The target is ribosomal protein S18-alanine N-acetyltransferase from an unclassified Cellulomonas, or possibly one domain of it. The site spans helices, strands and loops, with aromatic side chains set among acidic and basic ones.

Target sequence: MTVLVRPLTAADLPTLVRLEGELFGPAAWSPEGLADELVGPGRWYVGVEQDGDLVGYAGLWFDGYDAQVMTVGTQEKFQGQGFARLMLDNLLARAREVGAAVVLLEVRVDNEPAIHLYESAGFERLGKRRAYYQPGNIDAWTMRLDLRGEPP

Starting minibinder, 80 residues: MVVRSYRFYVPAANLREAFHRFIGLRRVLRRLREEAERDGLRFADEDIEIEGATVYRLENGFLVQRDDGSFFFFVEVERE

Backbone model:
Amino acid sequence: MTVLVRPLTAADLPTLVRLEGELFGPAAWSPEGLADELVGPGRWYVGVEQDGDLVGYAGLWFDGYDAQVMTVGTQEKFQGQGFARLMLDNLLARAREVGAAVVLLEVRVDNEPAIHLYESAGFERLGKRRAYYQPGNIDAWTMRLDLRGEPP
Amino acid sequence: MVVRSYRFYVPAANLREAFHRFIGLRRVLRRLREEAERDGLRFADEDIEIEGATVYRLENGFLVQRDDGSFFFFVEVERE
């Protein structure tokens, strides 16, 4: 069994469209939206492979000052195996490499595994956004990891 | 009294994508808020209603989803 985290490129778009649809259904980003993220300025998207198959992906956006975790997703049958943490660690290494002051994210308040993951990585809750996710008017936590004062 | 407004159309297939595209405006909107405050103005923070639409409050304005499925971001600037 071989596990690899690697950067994504435009060649991965068909696979990402499939994975996004499987993970998010009617809430999936459009193929155009995914394409923009793969080539957009300040973006850093990675995937995790198991035995050559892409089973998860994650992305970061750096705006020149702060970084934002845009998405972290792992196929259902591969969840609970630490793949999300591997990808998150890669994104955080990139955020430190580019000199981001903080890393920000939003997460559904009912997504306890993700909240636990982010807190274990040092993120703190800043506040709650009401009815941020649909359907169901699900609130989101805004979370922050402060990188200021860390060695380069 | 409203003295300015900002409206940005958001090309998105669904609400989750619309929120993600809005994240890309975060720094611009913070800058616009700070400029308004230097002029003695503020972003209006009262809830709003728009006929034929669902309105979601965000950090620096509102994401508006029309009944036809289209999205735009909206905020008004007013005197304090």

The structures here, and every verdict on whether a swap helps, hurts or leaves binding alone, are computed rather than measured.

At the start, the binder engages mainly through its first helix. Its R16 forms a salt bridge with target E20, hydrogen-bonds to target T71 and lies against target F24, A27 and W29. Further along, binder I23 rests on target W61, Q68 and M70. Each variant is made from the best design so far, the working design, and compared with it.

E17→N + R27→H + E59→A is predicted to bind worse. Binder E17 lay against target W29 and hydrogen-bonded to S30, while binder R27 and E59 paired with target D63 and R129. The variant cannot be placed reliably, so I can only suspect that these shorter, largely uncharged side chains give up useful contacts.

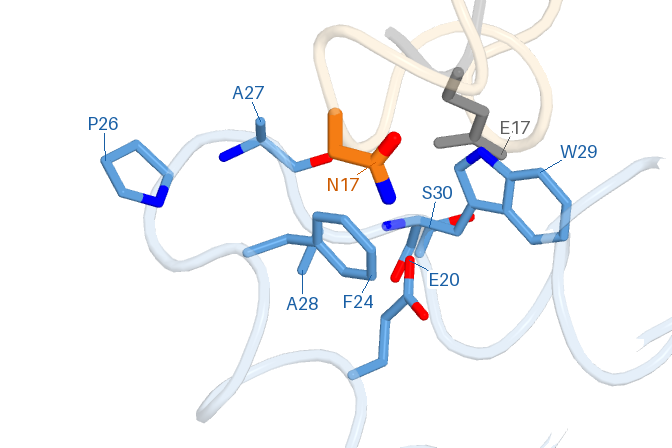
E17→N overlaid on the earlier pose near target W29 and S30, with the old side chain gray, the new one orange and target residues blue. These views use one predicted model apiece and draw its polar contacts as dashes; the description keeps to bonds found in a majority of the models.

R16→A + F19→Y + G24→R + E59→D also ranks lower, and its position on the target is uncertain. Alanine cannot reproduce the salt bridge or aromatic packing of binder R16, which makes that swap a likely cause, though the others may contribute.

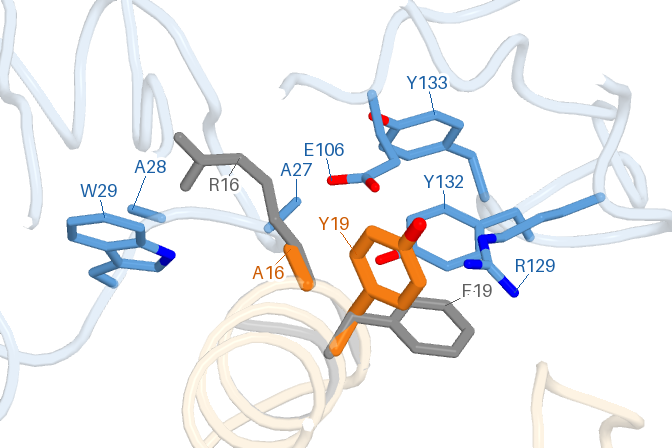
R16→A and F19→Y overlaid on the earlier pose, with target W29, E106 and Y132.

G24→H is predicted to improve binding greatly and becomes the working design. The glycine, in the first helix, only grazed target W61. Histidine hydrogen-bonds to target E37 and R43 and packs against W61 and M70. Nearby, binder R26 settles onto target W61, and binder R30 pairs with target D63. As a lone swap it earns the credit: a flat ring that both donates and accepts hydrogen bonds seems well suited to this partly charged, partly greasy gap.

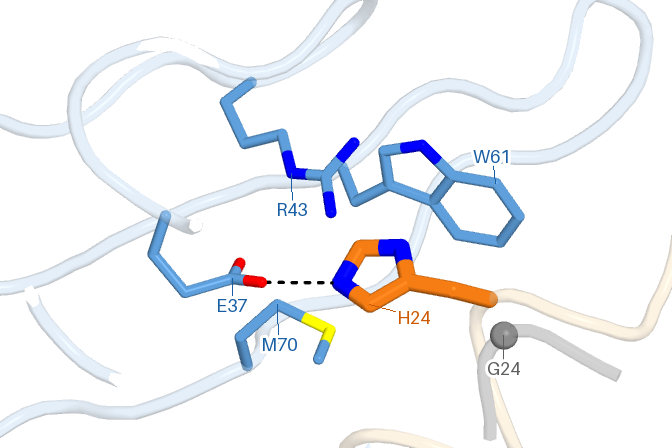
G24→H among target E37, R43, W61 and M70.

Y56→M leaves the ranking about the same and is not kept. On the binder's third strand, it trades glancing contact with target A131 and Q134 for equally faint contact with R129 and R130. Binder F19 shifts from target Y132 to E106. Neither side chain at 56 appears to carry much load here.

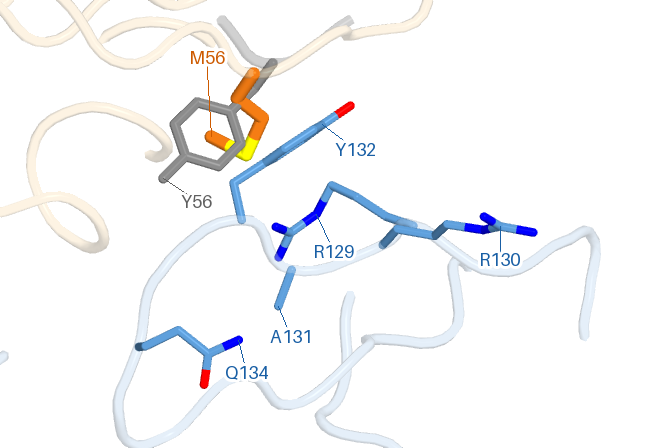
Y56→M beside target R129, R130, A131 and Q134.

N14→D + R16→F + I23→Q + Y56→V is strongly disfavored by the calculation, which finds no dependable placement. Binder N14, in the loop before the helix, had hydrogen-bonded to the backbone of target P26, A27 and A28. Aspartate lacks its side-chain donor, phenylalanine cannot pair with target E20, and glutamine puts a polar group against target W61 and M70. Any of these could be costly.

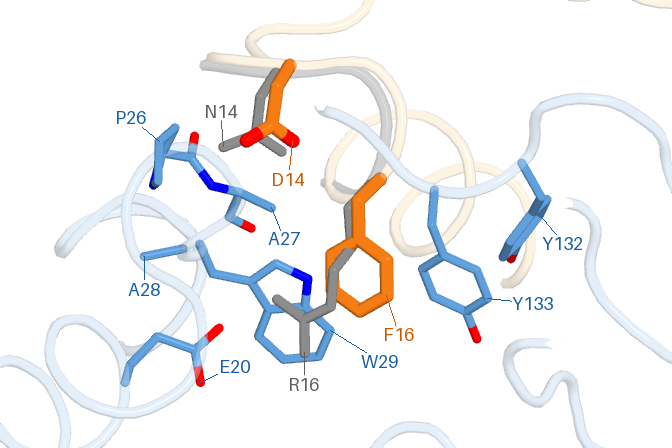
R16→F and N14→D overlaid on the earlier pose, with target E20, P26, A27 and W29.

F19→K + H20→A + Y56→M + L58→T ranks higher, and all four swaps are carried forward. Binder K19 still lies along target Y132 and adds a hydrogen bond to its backbone, as a long chain with a polar tip can. Binder A20 keeps touching target W29, although the histidine's hydrogen bonds and its contact with target M70 are gone. On the strand, binder M56 now packs against target Q134, and binder T58 brushes target R129 and Y132. Since Y56→M alone was neutral, the gain probably needs at least one of its companions.

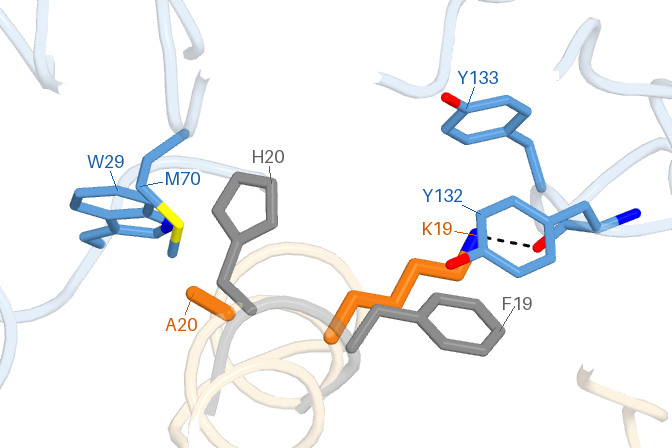
H20→A and F19→K with target W29, M70, Y132 and Y133.

With K19→Y + H24→Y + R30→Y + R57→W, the score is essentially unchanged, and the working design stays. Binder Y24 keeps the hydrogen bonds to target E37 and R43, suggesting that another polar ring can serve there. Binder Y19 reaches target E106 and R129, and binder W57 lies on target R130, but binder Y30 forfeits the salt bridges to target D63 and D66. Gains and losses may cancel.

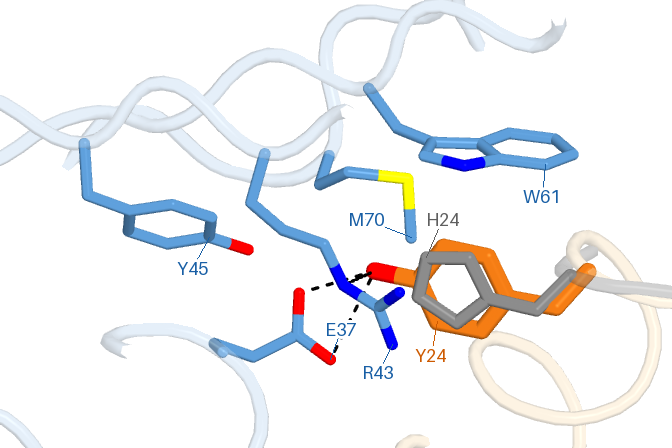
H24→Y among target E37, R43, W61 and M70.

A13→P + R16→H + E59→D is inferior by the score. Binder P13 skims target S30 as alanine did, and binder D59 preserves the bridge to target R129. Binder H16 still packs against target F24, A27 and W29, but no longer bonds to E20 or T71. Although a few other contacts also slip, I infer that position 16 needs reach and charge as well as packing.

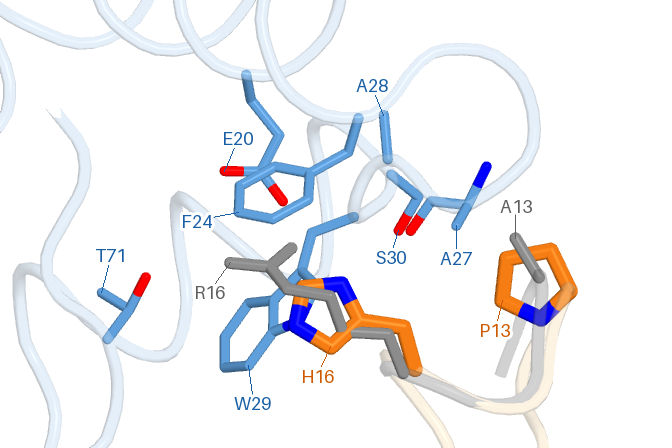
R16→H and A13→P with target E20, W29, S30 and T71.

A13→L + R16→M + R26→Y + R30→K is predicted to bind far worse, and no trustworthy complex emerges. Methionine is long but offers no charge to target E20. The swaps also disturb binder R26, which hydrogen-bonded to target Q68, and binder R30, which paired with target D63 and D66, so the blame cannot be assigned to one position.

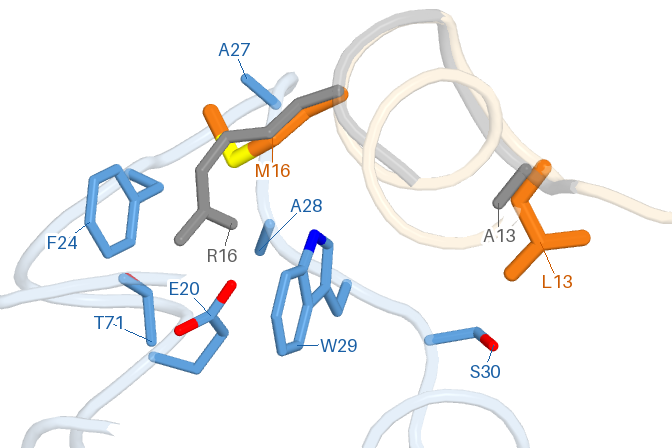
R16→M and A13→L overlaid on the earlier pose, near target E20, F24, W29 and S30.

R27→P + R57→Q + E59→R is favored by the calculation and becomes the working design. Binder R57 had hardly engaged the target, whereas Q57 packs along target R129 and R130 and hydrogen-bonds to R130, including backbone to backbone. Binder D47 gains a salt bridge to that same arginine. Removing a positive charge beside this basic loop plausibly lets the strand come closer. Binder P27 exchanges arginine's marginal contact with target D63 for packing on W61, though proline is usually awkward in a helix. Binder R59 gives up the bridge to target R129, so not every swap in the set is necessarily helpful.

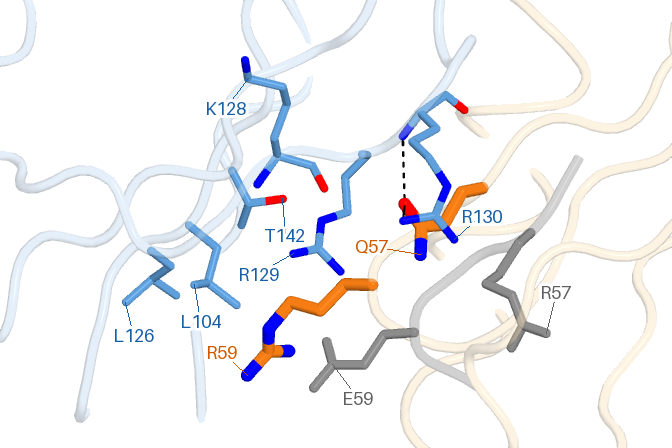
R57→Q and E59→R with target L104, L126, R129 and R130.

N14→Q + F22→L + H24→A + D47→M ranks far lower, without a reliable pose to inspect. Alanine removes the ring at binder position 24, nearly undoing the earlier glycine swap, and is my first suspect. Methionine also cannot keep the bridge to target R130, and glutamine may overshoot the target backbone that binder N14 held.

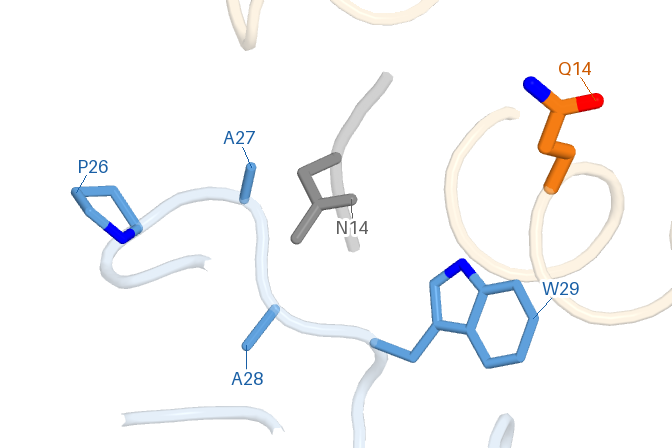
N14→Q overlaid on the earlier pose, beside target P26, A27, A28 and W29.

I23→F + R30→Y + T58→E is predicted to impair binding severely. Binder F23 touches the same target residues as isoleucine, while neighboring H24 loses contact with target M70, perhaps through crowding. Binder Y30 drops the bridges to target D63 and D66, and a new one from binder E58 to target R129 does not rescue the design. R30→Y appeared earlier in a neutral variant, so the contacts only partly explain a fall this large.

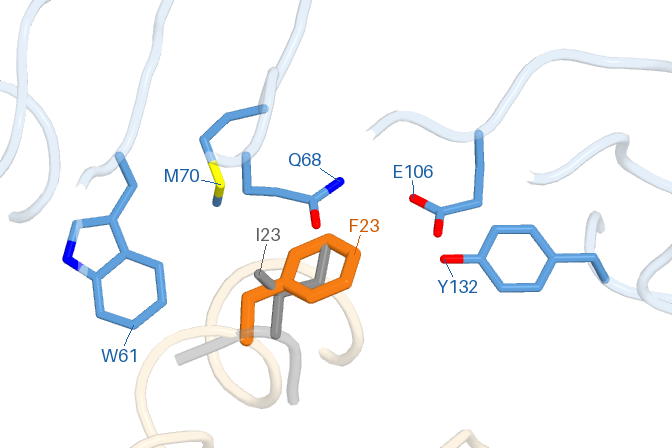
I23→F against target W61, Q68 and M70.

The calculation heavily disfavors N14→M + R21→Y + H24→I + D45→W. Its docking is unresolved, but the chemistry suggests several losses. Methionine and isoleucine lack the hydrogen-bonding side chains of binder N14 and H24, and tyrosine cannot replace the salt bridge from binder R21 to target D36. Tryptophan adds bulk where the backbone of binder D45 met target R130.

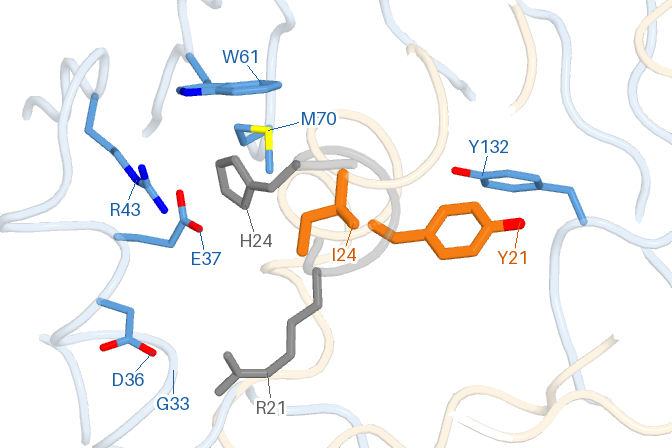
H24→I and R21→Y overlaid on the earlier pose, with target D36, E37, R43 and W61.

R21→F + R30→K + D45→E + R59→Q is far inferior by the score. Binder F21 loses target D36, binder E45 lets go of target R130, and binder K30 merely brushes target Y65 instead of bridging D63 and D66. Binder Q59 does pack against target R129. The lost ion pairs are a likely cause, and lysine's charge alone does not reproduce arginine's contacts here.

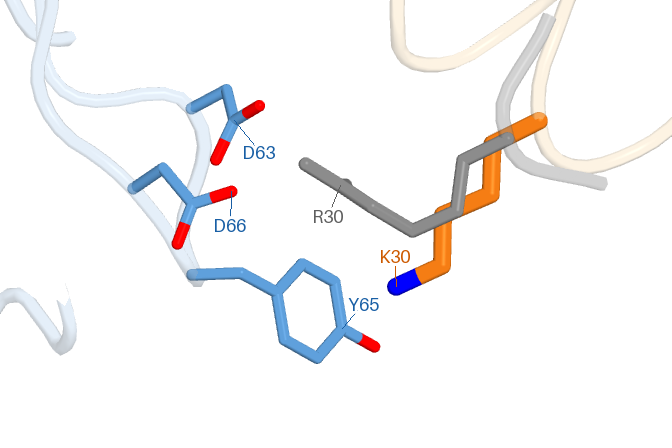
R30→K near target D63, Y65 and D66.

R7→E + K19→I + S70→T is predicted to bind worse. Binder strand positions 7 and 70 make no lasting contact with the target before or after. Binder I19 packs against target Y132 and Y133 but loses lysine's hydrogen bond to the Y132 backbone, and binder R30 loses target D66. Those polar contacts may be worth more than the added packing, though the remote swaps could act through the fold.

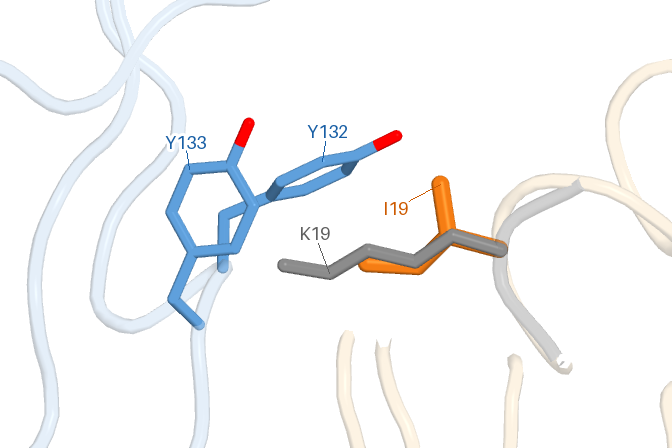
K19→I beside target Y132 and Y133.

Q65→E ranks about level with the working design and is not adopted. This position on the binder's fourth strand stays clear of the target, which fits the lack of effect. Elsewhere, binder R26 trades packing on target Q68 for a bridge to D63.

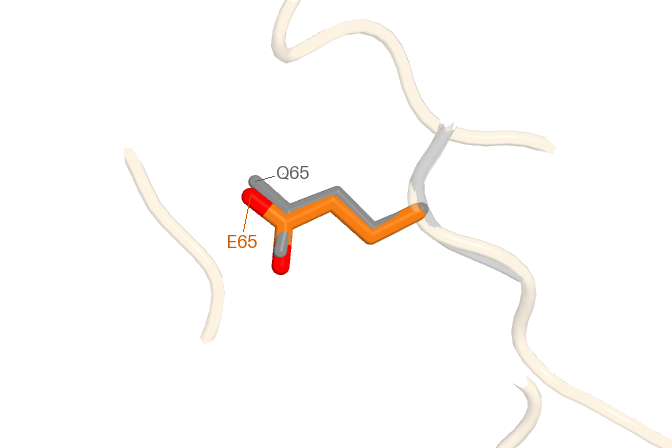
Q65→E on the binder, with no target residue near enough to draw.

R16→K + R21→L + R26→L + P27→L ranks much lower and yields no convincing bound arrangement. The leucines at 21 and 26 cannot make the arginines' polar contacts with target D36 and Q68, and the one at 27 adds bulk beside target W61. Lysine keeps the charge at 16 but lacks the flat guanidinium that probably helps engage target E20 and T71 together.

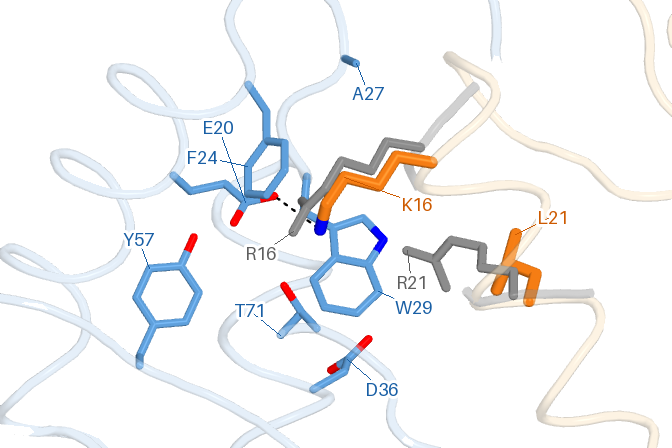
R16→K and R21→L with target E20, W29, D36 and T71.

The best design overall carries F19→K + H20→A + G24→H + R27→P + Y56→M + R57→Q + L58→T + E59→R. It is predicted to bind far better than the start, with a confidently modelled interface.

Final sequence: MVVRSYRFYVPAANLREAKARFIHLRPVLRRLREEAERDGLRFADEDIEIEGATVMQTRNGFLVQRDDGSFFFFVEVERE

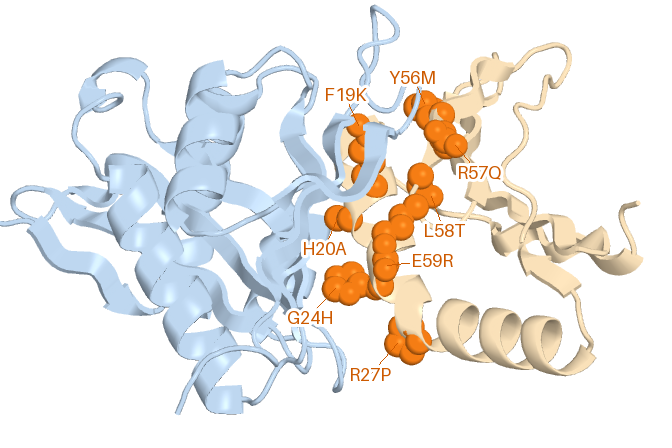
The final complex, with the target pale blue, the binder pale orange and side chains that differ from the start as orange spheres.

The clearest preference in the predictions is for a polar ring at binder position 24, hydrogen-bonding to target E37 and R43 while covering W61 and M70. Histidine is the only swap shown to help on its own, and tyrosine appears tolerated. The other preferences are inferred from combined swaps. Around the start of the binder's helix, the predictions favor asparagine at 14 against the target backbone, arginine at 16 for target E20 and T71, and a side chain at 19 that can both pack and hydrogen-bond, while alanine suffices at 20. Further along, they favor isoleucine at 23 against target W61 and M70, and arginines at 21 and 30 facing target D36, D63 and D66. Beside the target's basic loop, they favor neutral glutamine at binder 57 and aspartate at 47, both engaging target R130.

The changes to avoid are those that recur in lower-ranked variants: replacing binder R16, even with lysine, replacing N14 or R21, removing the ring at 24, and making 23 polar or aromatic. In these models, extra hydrophobic bulk is seldom a substitute for a polar group that reaches its partner.